Target, a nuclear transport factor 2 family protein from Emcibacter: MTIMTDKNLTETLVALEHRLLEAGATACAATFAELLHDDFVEIGKSGRRFVKSDFPEALSGPAPAVSLSDPELRPVTDTLALLLYTTTVTGRDGHIASQARRSSLWQLTDGRWQMIFHQGTPAGIT

Starting binder, a 66-residue minibinder: SMTVKELLEKFKEIMGPEAELYIEDILAYFGGNLDAEVKDEDYTVVAIIASGMSPRANLVRKLLEN

The target site combines nonpolar residues (L20, F40, F50, F55, V66, V89, M115), charged ones (E42, K45, R92) and loops with backbone available for hydrogen bonding. The binder meets it with helices 2 to 4 and their connecting loops. All structures and binding changes here are computed from modelled interfaces, not measured. Each candidate is built from the parent, the best design so far, and compared with it.

## Candidate 1

Q: What does A57P, in helix 4, do?

A: Predicted binding is about the same, so the parent stays. Alanine rests against target L59, whereas proline only grazes target D54. That alanine contact seems dispensable.

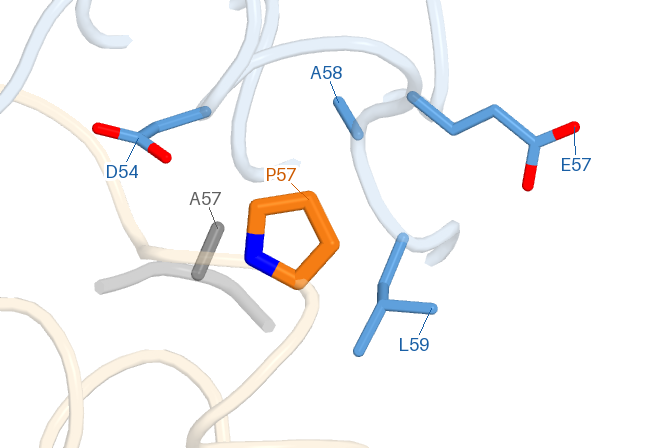
A57P near target D54 and L59, with the old side chain gray, the new one orange and target residues blue. These views use one predicted model apiece and draw its polar contacts as dashes; a bond that most other predictions lack is treated as absent in the text.

## Candidate 2

Q: How do the loop edit P55S and the helix 4 edit R56Q fare?

A: They leave predicted binding level and are dropped. Serine loses most of proline's packing on target F50, D54 and F55. Glutamine trades target F50 for G24 and removes a positive charge near target R48, so losses and gains may cancel.

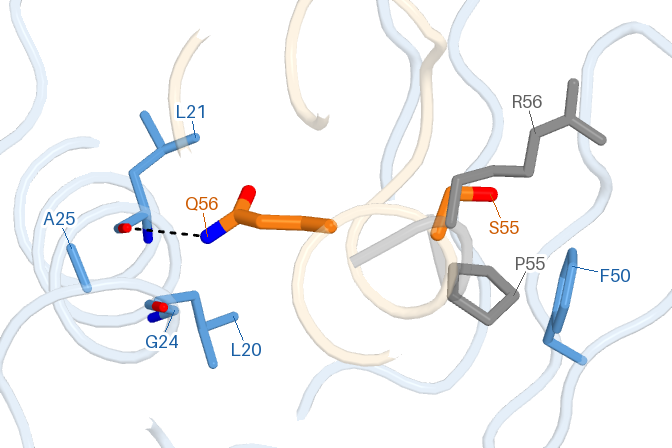
P55S and R56Q near target G24 and F50, with the old binder laid onto the new pose.

## Candidate 3

Q: What about F30A, in helix 2, with P55D?

A: No real change is predicted, and the parent stands. Alanine hardly reaches target R92, against which phenylalanine packs. Aspartate keeps only target F50 of proline's partners, though binder S54 picks up target F55.

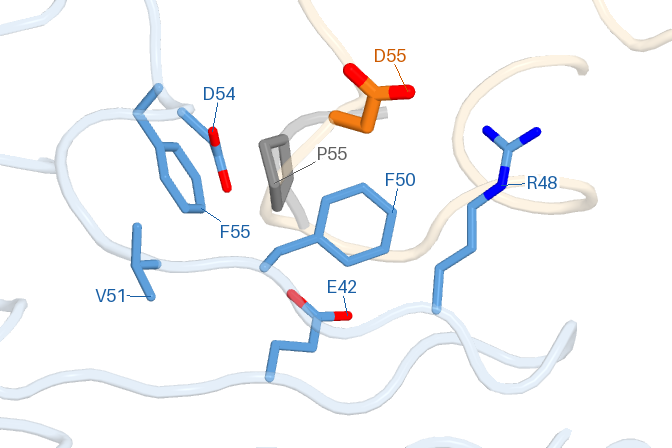
P55D beside target R48, F50 and D54.

## Candidate 4

Q: What follows from I48V, in helix 3, and G52S, in the next loop?

A: The pair is predicted to boost binding and makes the new parent. Valine retains target V66, adds P64 and forms a backbone hydrogen bond to target K45. Where glycine merely brushes target R102, serine hydrogen-bonds to target E42, as the backbone of binder M53 now does. These bonds may explain the gain, but neither edit is tested alone.

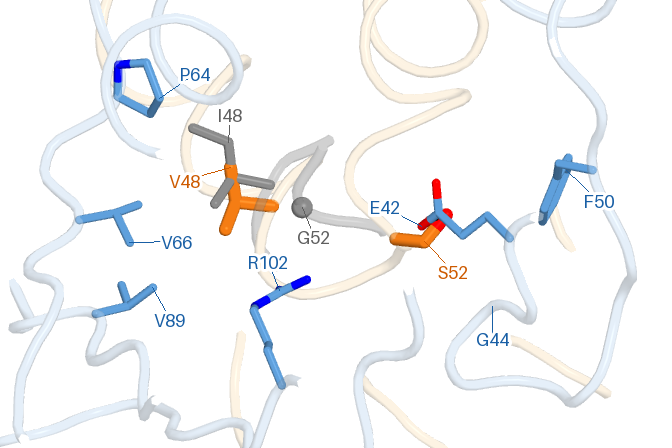
I48V and G52S with target E42, P64 and V66.

## Candidate 5

Q: What happens with I49T in helix 3 and A57Y in helix 4?

A: They are predicted to diminish binding and are discarded. In the parent, I49 packs against target V89 and S98, and A57 against target L59. The candidate cannot be placed reliably, so lost nonpolar packing or crowding by tyrosine is only a guess.

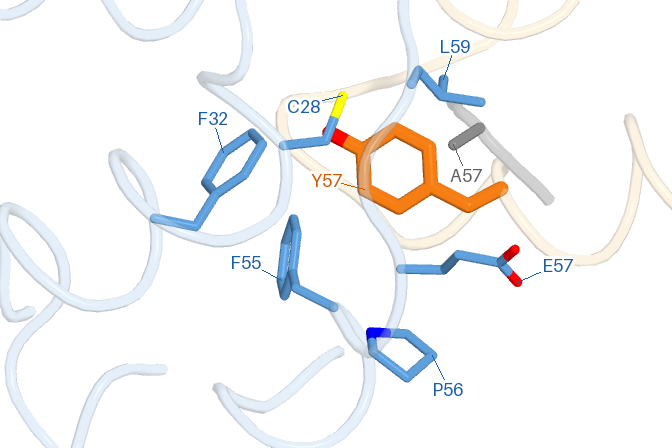
A57Y near target F55, P56 and L59.

## Candidate 6

Q: How do V45N in helix 3 and L64K in helix 4 compare with the parent?

A: They are predicted to boost binding greatly, and both carry forward. Valine leans on target P64, while asparagine's amide hydrogen-bonds to the backbone of target A65. Binder position 64 has no lasting contact before or after. The new bond is a plausible cause, though the edits are not separated.

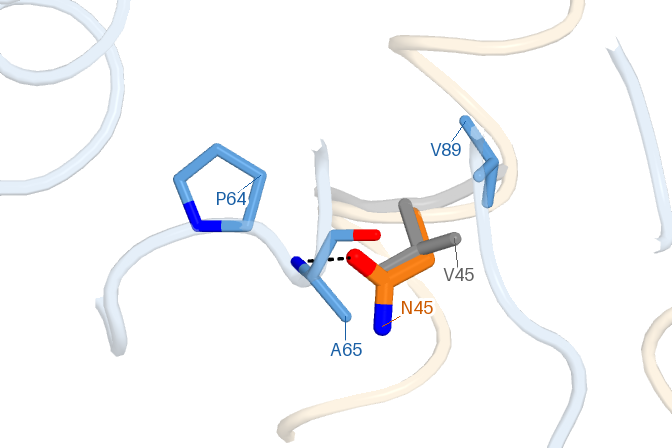
V45N beside target P64 and A65.

## Candidate 7

Q: What does the loop edit P55N do alone?

A: It is predicted to boost binding and joins the parent. Both side chains lie against target F50, but binder T44 gains a hydrogen bond to target P62's backbone, and binder Y29 reaches target V89. The binder may settle differently. Simply removing proline seems insufficient, since the earlier serine and aspartate candidates bring no gain.

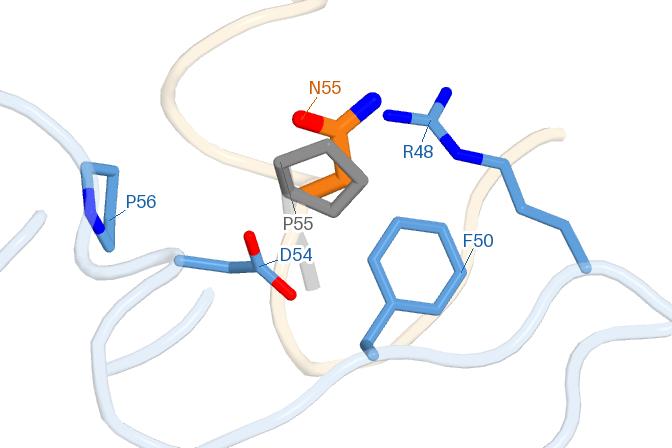
P55N near target R48 and F50.

## Candidate 8

Q: What is the effect of N58E, in helix 4?

A: Predicted binding holds steady, and the parent keeps asparagine. Its packing against target P56 fades with glutamate, suggesting that this contact matters little.

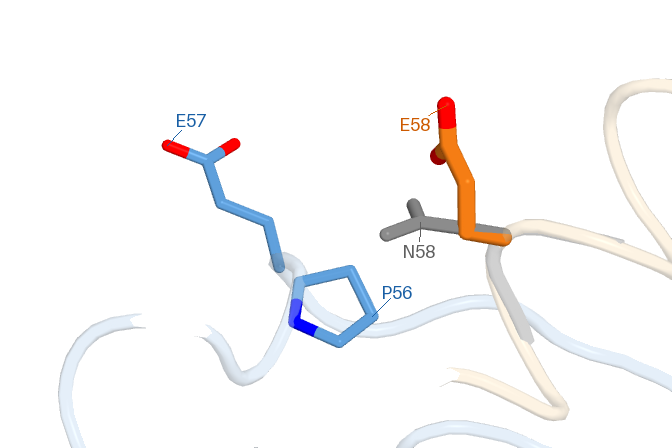
N58E beside target P56 and E57.

## Candidate 9

Q: What comes of Y22L and A28E, both in helix 2?

A: This candidate is predicted to diminish binding and is set aside. Leucine scarcely reaches target K45, which tyrosine lies against, and binder E18 loses its hydrogen bond to target S46. Glutamate preserves alanine's contact with target A97. Helix 2 may loosen, through either edit.

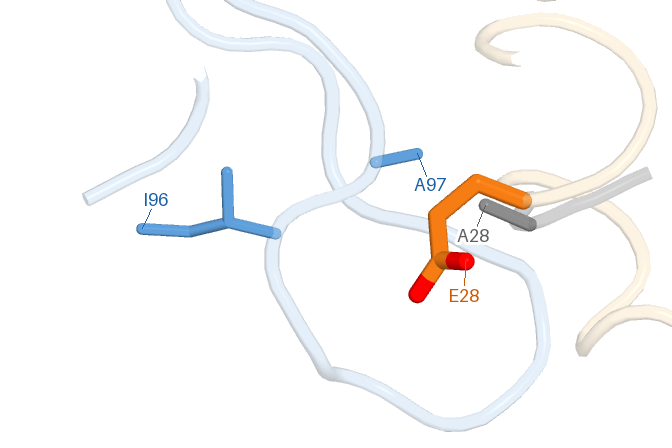
A28E beside target I96 and A97.

## Candidate 10

Q: How does Y29Q, in helix 2, fare with N55I and N58Y?

A: The trio is predicted to diminish binding sharply, so the parent remains. Its Y29 ring spans target V89 to R92, while its asparagines meet target F50 and P56. Losing that ring could be costly, but the new pose is too uncertain to assign blame.

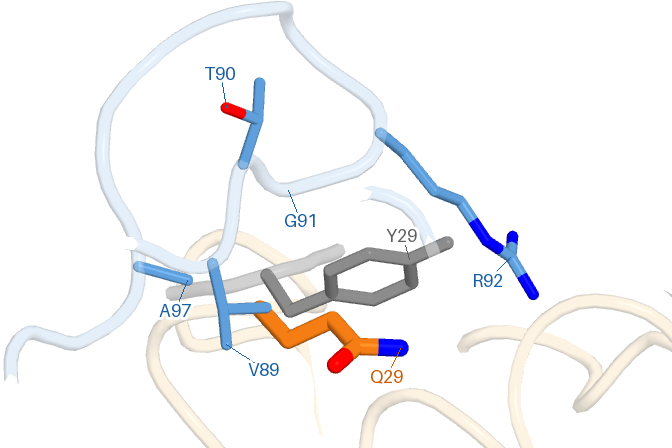
Y29Q near target V89, T90, G91 and R92.

## Candidate 11

Q: What does T44Y, in helix 3, do by itself?

A: Modelled binding is essentially unchanged, and the edit is not taken. Threonine's hydrogen bond to target P62's backbone gives way to tyrosine's bond to target L21's backbone. Both pack against target A25 and P64, so the trade looks even.

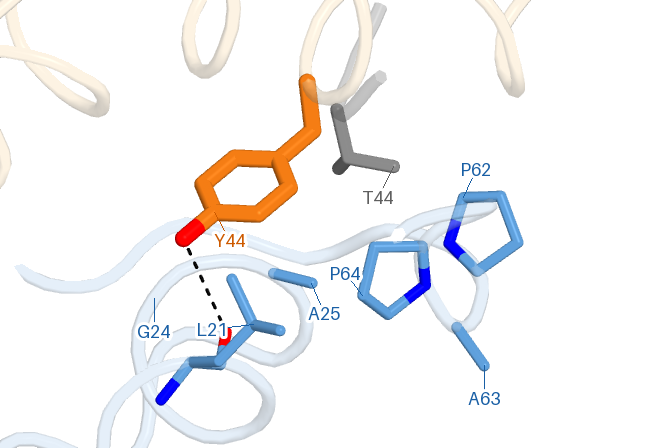
T44Y among target L21, A25, P62 and P64.

## Candidate 12

Q: What results from F30L in helix 2, A36T in a loop and V48M in helix 3?

A: Predicted binding stays about level, and none is kept. Leucine largely gives up phenylalanine's packing on target R92, while threonine adds a hydrogen bond to it. The longer methionine keeps valine's partners and reaches target L21. Extra contacts need not bring a net gain.

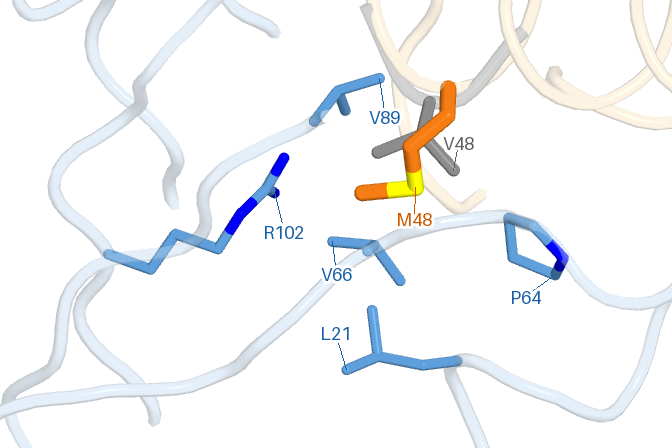
V48M among target L21, P64, V66 and V89.

## Candidate 13

Q: What about E37L, in a loop, with D42F in helix 3?

A: These edits are predicted to diminish binding greatly and are rejected. Binder E37's backbone hydrogen bond to target R92 disappears, as does binder D42's salt bridge to it, and phenylalanine finds no stable partner. Nonpolar replacements probably suit this arginine poorly.

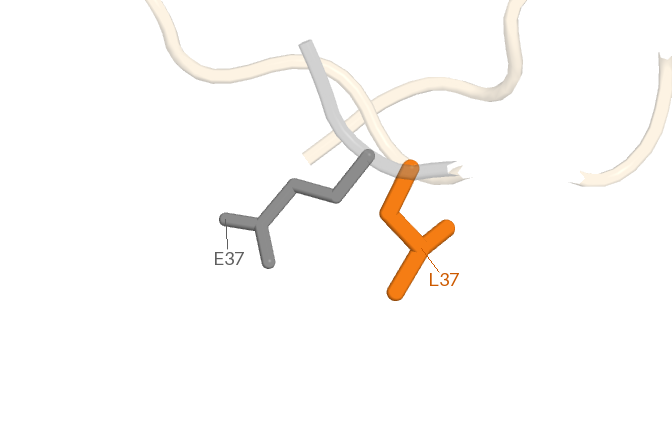
E37L, with no target residue near enough to draw.

## Candidate 14

Q: How does Y29L combine with the loop edits M53K and S54Q?

A: The combination is predicted to diminish binding steeply, leaving the parent in place. Leucine keeps the backbone bond to target R92 but loses tyrosine's broad packing. Lysine leaves methionine's pocket (target L20, F40, M115 and H118) for a salt bridge with target E17. Both loop positions lose their hydrogen bonds to target E42. Any of these losses could contribute.

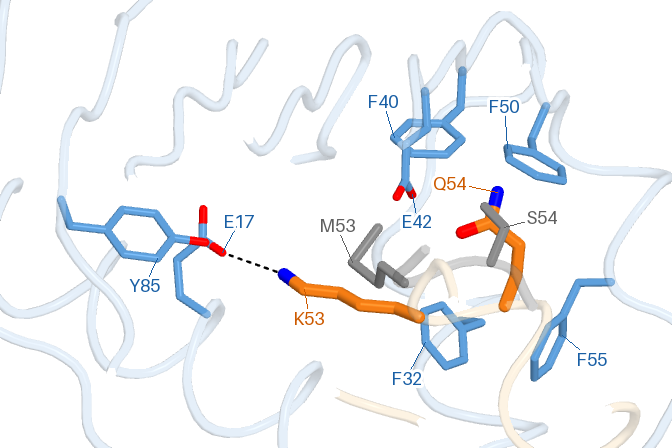
M53K and S54Q near target E17, F40, E42 and F55.

## Candidate 15

Q: What do A28K in helix 2 and D40E and T44Y in helix 3 do together?

A: They are predicted to boost binding, and all enter the parent. Lysine keeps alanine's contact with target A97. Glutamate packs against target P62, which the shorter aspartate only skims. Tyrosine loses threonine's hydrogen bond but covers target A25, G61 and P62. Since T44Y alone is neutral, the gain apparently needs at least one of the other edits.

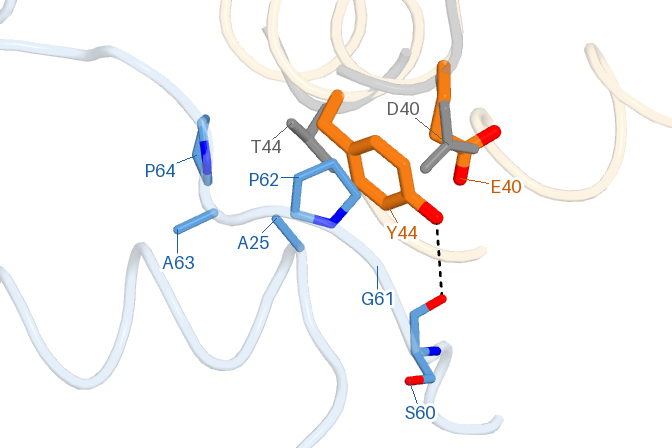
T44Y and D40E near target A25, G61 and P62.

## Candidate 16

Q: What does the loop edit S54W do?

A: It is predicted to diminish binding, so serine stays. Tryptophan touches much of the target's nonpolar pocket, including L20, F40 and M115, but forfeits serine's hydrogen bonds to target E42. Binder V48 also loses its backbone bond to target K45. The added bulk seems not to repay those losses.

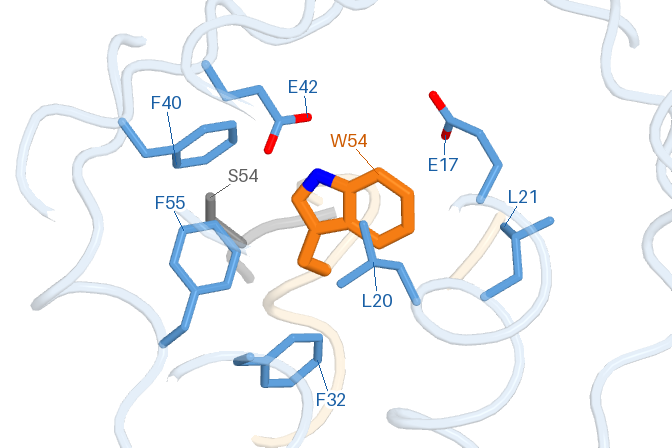
S54W among target L20, F40, E42 and F55.

## The resulting design

The best design is candidate 15, which carries A28K, D40E, T44Y, V45N, I48V, G52S, P55N and L64K. It is predicted to bind far better than the start, with a confidently modelled interface.

Final sequence: SMTVKELLEKFKEIMGPEAELYIEDILKYFGGNLDAEVKEEDYYNVAVIASSMSNRANLVRKLKEN

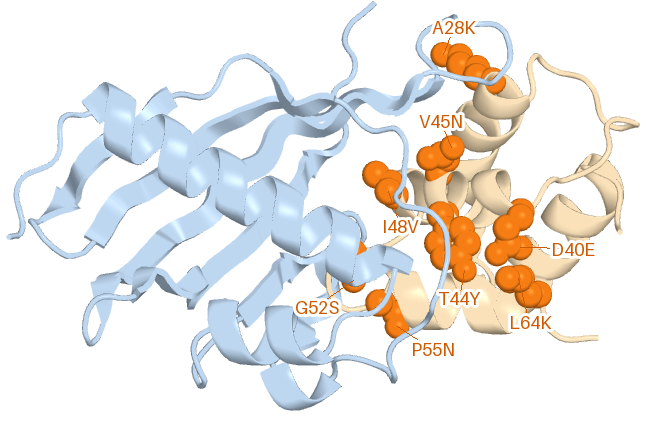
The final complex, with the target pale blue, the binder pale orange and side chains that differ from the start as orange spheres.

## What the target wants

The predictions favor a binder loop that pairs nonpolar packing with hydrogen bonds: M53 in the pocket around target F40 and M115, a small polar S54 bonded to target E42, and S52 and N55 against target F50. In binder helix 3, they favor an amide at 45 for target A65's backbone, nonpolar V48 and I49 against target V89, and E40 with Y44 along target P62. Around target R92, they favor the binder's aromatic Y29, its acidic D42 and the backbone bond from its E37.

The clearest thing to avoid is bulk at binder position 54. Combined edits also argue, less directly, against charge at 53, nonpolar residues at 37 and 42, and replacing the binder's tyrosines at 22 and 29.